Client: What surface of the target does the binder cover?

Consultant: It covers a largely nonpolar stretch of strands, with neighboring helices and loops, on a Radical SAM domain protein from Thermotoga neapolitana. The structures and binding changes we discuss are all computed, not measured.

Client: The target sequence is: MGKMPDVLLVYPPMKKVGIADHLGLPYIAAYLREKGMSVQIVDTKLEGWSPRRAVEEISKIPAKVIGVTLPFQIYAVEVLNFISALRKKNRCAHICGWHFPHLCLS

The starting design, a helical minibinder, is: SELNAFLQGVEMMFEELEEIVKEGESPEAAKFLYEMIKMSMGSDLYRQLSPKTRRRLRRRFNRAMRRLRRFLRRKGVPVPDN

Backbone model:
Amino acid sequence: MGKMPDVLLVYPPMKKVGIADHLGLPYIAAYLREKGMSVQIVDTKLEGWSPRRAVEEISKIPAKVIGVTLPFQIYAVEVLNFISALRKKNRCAHICGWHFPHLCLS
Amino acid sequence: SELNAFLQGVEMMFEELEEIVKEGESPEAAKFLYEMIKMSMGSDLYRQLSPKTRRRLRRRFNRAMRRLRRFLRRKGVPVPDN
């Protein structure tokens, strides 16, 4: 009981992006938590998940909002396809993407 | 450039927030986007934008906040602070 996050922050699967330092997501999570939201982070690159595996695993987390970061505009199509797959599987959650302003958090 | 990508990202978040409020969708998503925009407007990249652009975004933000507060009140959800 009570394990449903308000927000799930997702670092999406992207083929050419390795395991990179994602300083922004932890800082964003801390900020949102300070604003009273419960937040869980899913780093699909750290987990090594394919897009299909990521959709399956994220679908097991009953979040009200799923925010998917788009850290590099050149991967927008790949990330938007991932978001579309999430929407098909998670009809109850609101799923949105956003561009991550990495430098703003330091 | 990184600054141009930042500006485009902020504008996309505004568009999505405005759409959620207009369509009467998730108050949680609207609150999330509002907070993400607010965070972005306190960033070093935001400060590198021209004064004209910063004023335009601030006016849009103030408008979005008024609309968000009305939307949240209609939904019976607590309204966030400034």

The first step puts phenylalanine in place of Met13, alanine in place of Glu16 and aspartate in place of Glu35 in the binder. What happens?

Consultant: Predicted affinity falls sharply, and no reliable pose emerges. Originally, Met13 touches target Trp98, Glu16 touches target Cys96, and Glu35 hydrogen-bonds to target Tyr31. Any of the edits could be responsible.

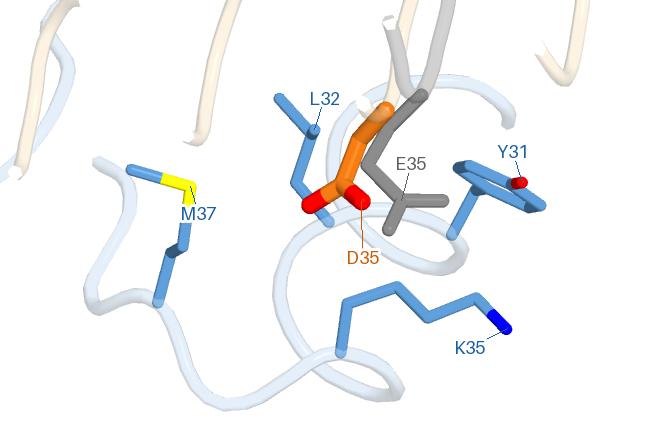
Aspartate in place of Glu35 near target Tyr31 and Lys35, with the old side chain gray, the new one orange and target residues blue. Here and below, any dashes link polar atoms that lie close in one sampled model; the text follows the consensus of the predictions, so the two can differ.

Client: What about arginine in place of Glu28 and methionine in place of Phe32?

Consultant: The pair is computed to be very unfavorable, leaving the pose uncertain. On the binder's second helix, Phe32 nestles among target Val7, Leu9, Leu32, Val65, Gly67, Cys96 and Trp98. Methionine may fill that space poorly, or arginine may repel target Lys64, Glu28's neighbor.

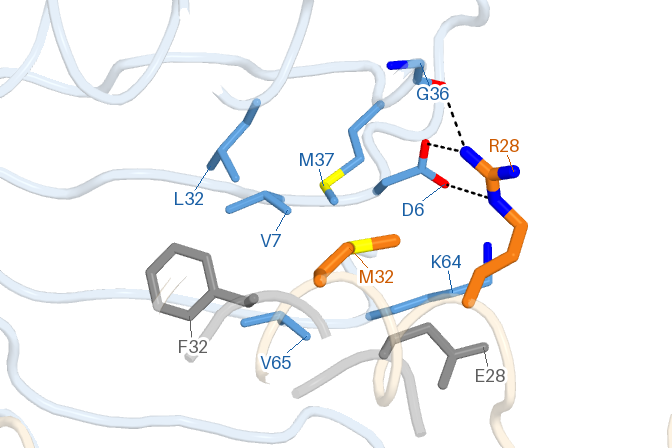
Methionine in place of Phe32 and arginine in place of Glu28, near target Val7, Leu32 and Lys64.

Client: And serine in place of Gly9, glutamine in place of Ile20 and aspartate in place of Lys31?

Consultant: Predicted affinity hardly moves, so the starting design remains the running best. Ser9 hydrogen-bonds to the backbone of target His99, Gln20 adds a hydrogen bond to target His94, and Asp31 still touches target Met37. The new bonds may merely replace bonds to water.

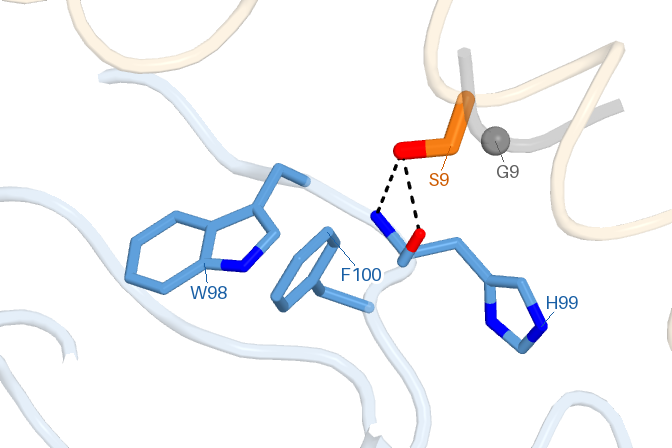
Serine in place of Gly9, beside target Trp98, His99 and Phe100.

Client: Next comes isoleucine in place of Glu16, aspartate in place of Glu28 and histidine in place of Phe32.

Consultant: Predicted affinity drops steeply, with no dependable pose. Histidine is smaller and more polar than phenylalanine, a plausible mismatch for that greasy pocket, though the other edits may contribute.

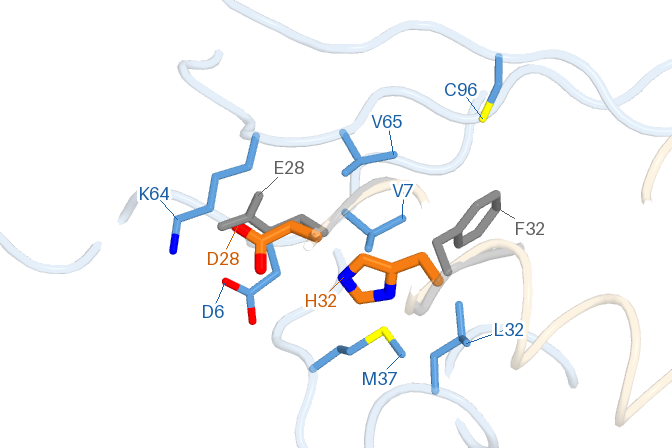
Histidine in place of Phe32 and aspartate in place of Glu28, overlaid on the earlier pose near target Val7, Lys64 and Val65.

Client: What does glutamate in place of Phe32 do alone?

Consultant: It is computed to be highly unfavorable, and the binder cannot be placed reliably. This isolates position 32: losing the ring and introducing a charge among nonpolar side chains probably both cost.

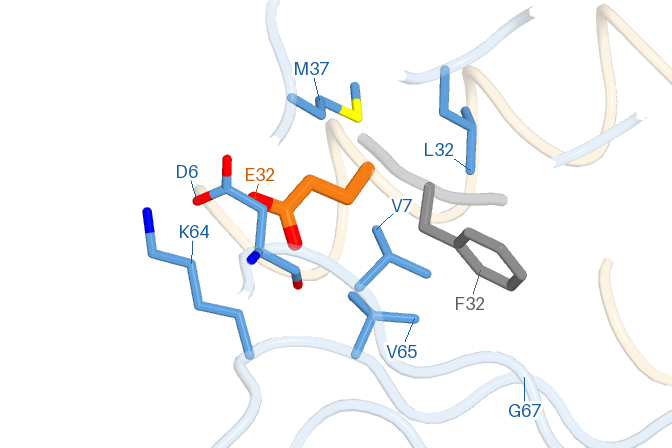
Glutamate in place of Phe32, near target Val7, Leu32 and Val65.

Client: How about valine in place of Ile20, aspartate in place of Glu25 and leucine in place of Met39?

Consultant: Predicted affinity rises, and all three enter the running best. Val20 still rests on target His94, which Asp25 only grazes, as glutamate did. Leu39 keeps methionine's contact with target Tyr31 but loses target Ile28. These contacts don't explain the gain.

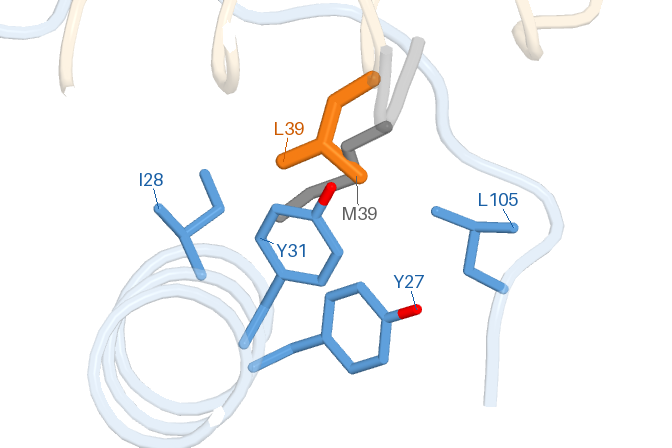
Leucine in place of Met39, near target Tyr27, Ile28 and Tyr31.

Client: On that design, what about tyrosine in place of Phe32 and lysine in place of Leu39?

Consultant: Together they are computed to be unfavorable. Tyr32 hydrogen-bonds to target His99 but loses target Leu9, Gly67, Cys96 and Trp98. Lys39 adds contacts, including a hydrogen bond to target Tyr27. The new bonds may not repay the lost nonpolar packing.

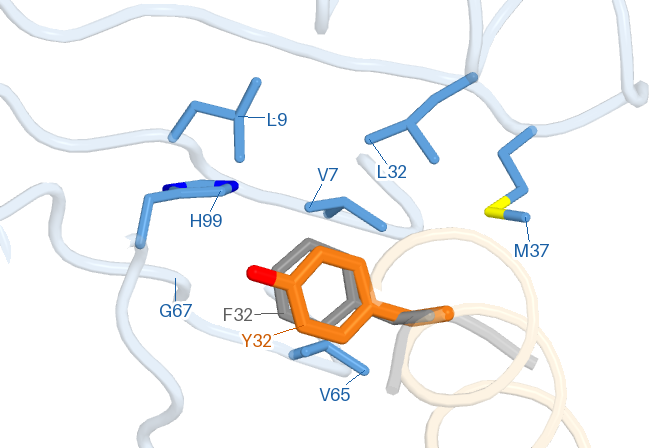
Tyrosine in place of Phe32, with target Val7, Leu9, Val65 and His99.

Client: And tyrosine in place of Leu33?

Consultant: Predicted affinity falls. Either side chain touches target Cys96, but the binder's adjacent Phe32 loses target Gly67. The bulkier ring may nudge the second helix out of position.

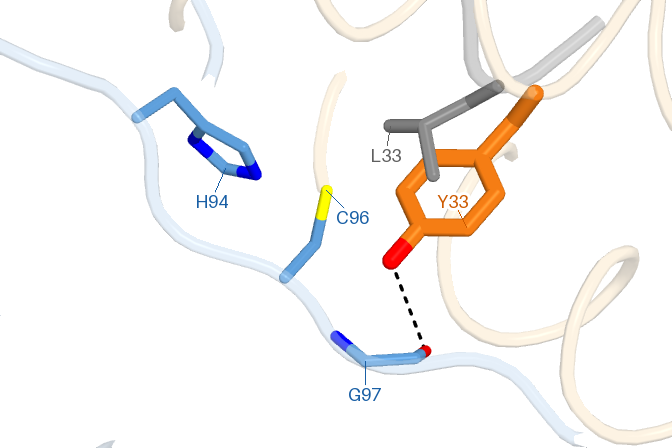
Tyrosine in place of Leu33, near target His94, Cys96 and Gly97.

Client: The next step has histidine in place of Glu2 and glutamate in place of Leu39.

Consultant: There is a large fall in predicted affinity. His2 loses glutamate's hydrogen bond to target His102. Glu39 bonds to that histidine and to target Tyr27, but brings a charge against target Tyr31, where leucine lay. Either edit could hurt.

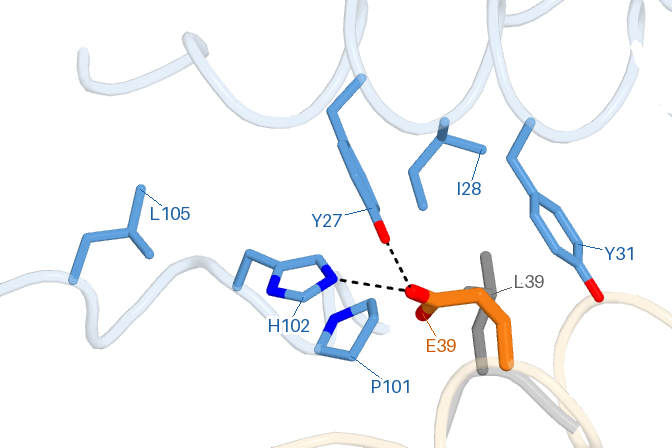
Glutamate in place of Leu39, near target Tyr27, Tyr31 and His102.

Client: What of isoleucine in place of Asn82, at the binder's tail?

Consultant: Predicted affinity is essentially unchanged, and the edit is dropped. Asparagine only brushes target Lys35 and isoleucine makes no lasting contact, so little seems at stake.

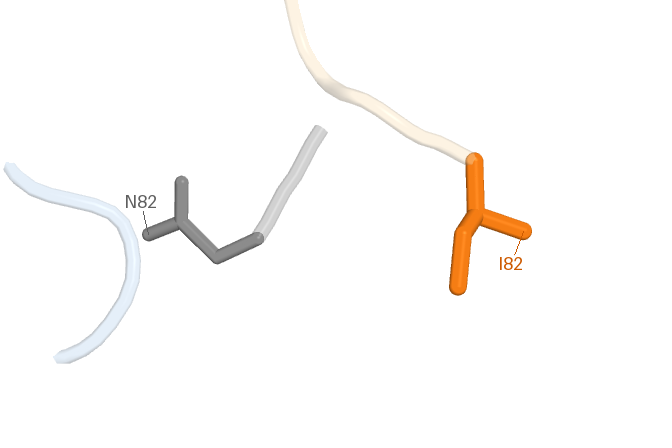
Isoleucine in place of Asn82, with the old binder overlaid on the new pose and no target residue close enough to draw.

Client: Then glutamine in place of Phe32, alanine in place of Met36 and alanine in place of Leu45?

Consultant: This set is computed to be strongly unfavorable, with no trustworthy pose. Besides removing the ring, it trims Met36, which lies against target Ile28 and Trp98, and Leu45, which meets target His102. Lost nonpolar packing is the likely cause.

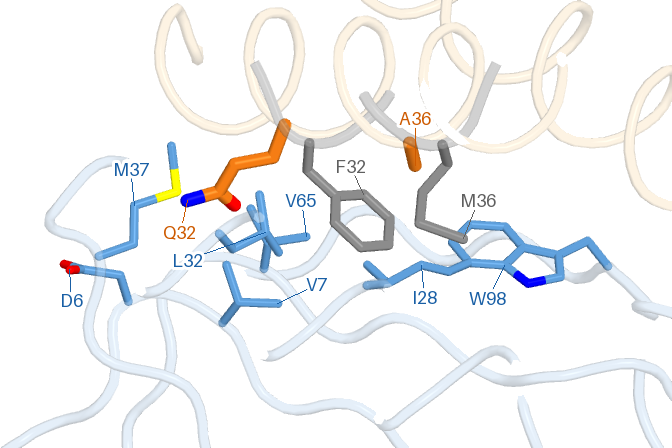
Glutamine in place of Phe32 and alanine in place of Met36, near target Ile28, Leu32 and Trp98.

Client: What about glycine in place of Ser1 and lysine in place of Ser43?

Consultant: They are computed to be about neutral, and neither is kept. Position 1 makes no lasting contact either way, and loop position 43 trades a glancing touch on target Leu103 for similar ones on target Tyr27 and Cys104.

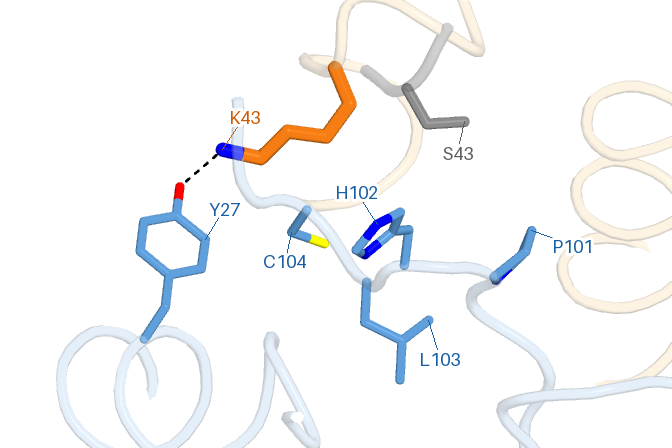
Lysine in place of Ser43, near target Tyr27, Leu103 and Cys104.

Client: And leucine in place of Glu35, with glutamine in place of Leu45?

Consultant: Predicted affinity rises, so both join the running best. Binder Leu35 gives up a hydrogen bond to target Tyr31 but still contacts it and target Leu32, Lys35 and Met37, mostly nonpolar surroundings that may suit leucine. On the third helix, Gln45 adds a hydrogen bond to the backbone of target His102, while binder Lys31 gains one to the backbone of target Lys35. Neither edit can be credited alone.

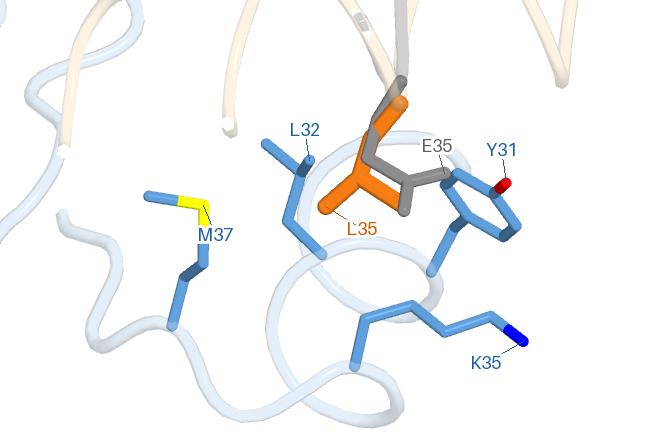
Leucine in place of Glu35, among target Tyr31, Leu32, Lys35 and Met37.

Client: What does glutamate in place of Leu39 do by itself here?

Consultant: It is computed to be unfavorable. Leucine touches target Tyr31 and Leu103, whereas glutamate keeps only Tyr31, and binder Gln45 loses its bond to target His102. Despite contacts gained elsewhere, this suggests position 39 prefers a nonpolar side chain.

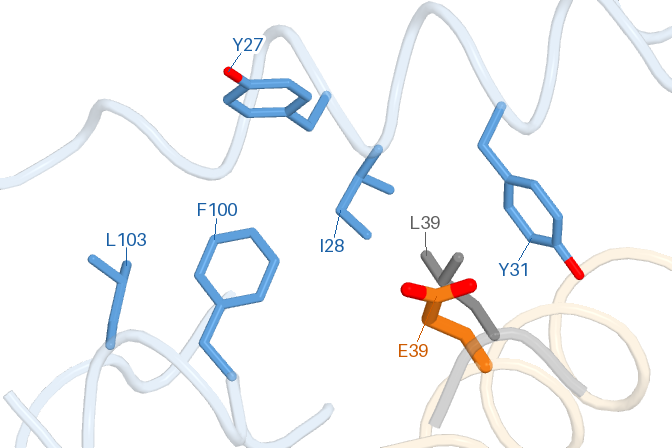
Glutamate in place of Leu39, near target Ile28, Tyr31 and Leu103.

Client: How about lysine in place of Met65, on the binder's fourth helix?

Consultant: Predicted affinity rises, and lysine stays in the running best. Neither side chain holds a target contact, so any effect is presumably indirect. Elsewhere, the backbone of binder Ser1 bonds to target Gln73, and binder Ala5 and Gln8 meet target His99 and Leu70, respectively.

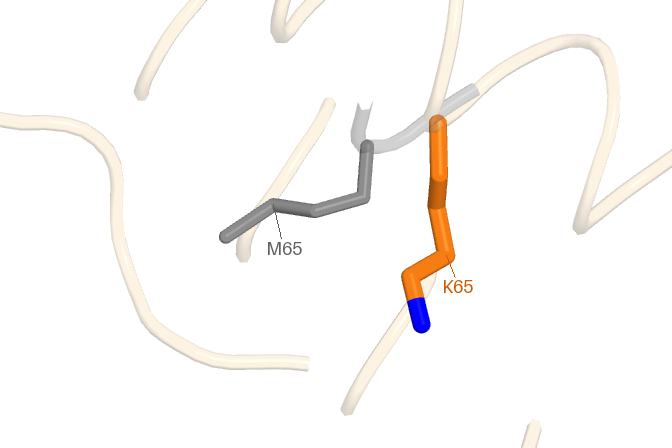
Lysine in place of Met65, with no target residue near enough to draw.

Client: And threonine in place of Glu16, with methionine in place of Val20?

Consultant: Predicted affinity falls a long way. In the running best, Glu16 forms a salt bridge with target Arg87, hydrogen-bonds to target His94 and lies against target Ile95 and Cys96. Threonine, short and uncharged, keeps none of this. Met20 loses valine's contact with His94, and other first-helix contacts disappear. Both edits may contribute.

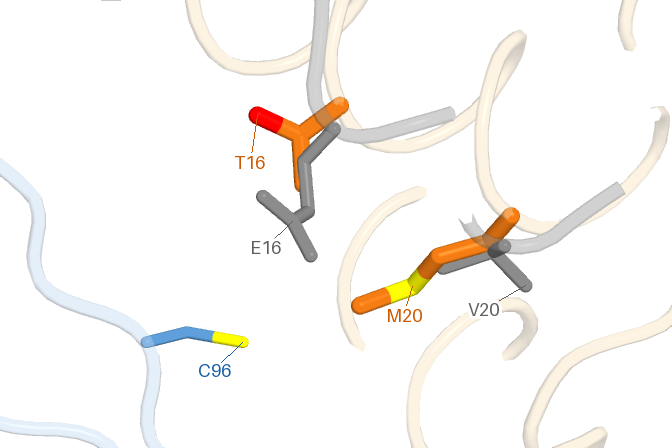
Threonine in place of Glu16 and methionine in place of Val20 near target Cys96, with the old binder overlaid on the new pose.

Client: Which design is best overall?

Consultant: The one carrying Val20, Asp25, Leu35, Leu39, Gln45 and Lys65. Its predicted affinity is far above the starting design's, and its interface is modelled with confidence.

Its sequence is: SELNAFLQGVEMMFEELEEVVKEGDSPEAAKFLYLMIKLSMGSDQYRQLSPKTRRRLRRRFNRAKRRLRRFLRRKGVPVPDN

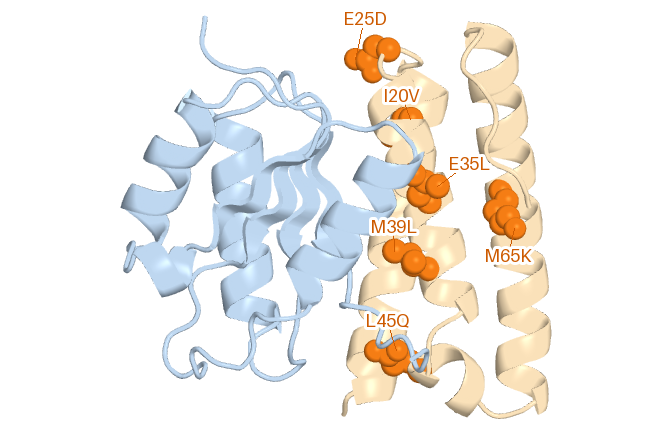
The final complex, with the target pale blue, the binder pale orange and side chains that differ from the start as orange spheres.

Client: So what does this target want from a binder?

Consultant: The predictions favor a nonpolar center, with binder Phe32 among target Val7, Leu9, Leu32, Val65, Cys96 and Trp98. Binder Met13 and Met36 flank Trp98, while Leu35 and Leu39 cover target Tyr31. Around that, they favor polar partners: binder Glu16 for target Arg87 and His94, and binder Glu2 and Gln45 for target His102, though none of these is tested alone.

They disfavor glutamate at binder positions 32 and 39 and tyrosine at 33. Every design that replaces Phe32 or Glu16 is predicted to bind less well, usually with other edits alongside. Extra hydrogen bonds bring no dependable predicted gain, so avoid trading nonpolar packing for them.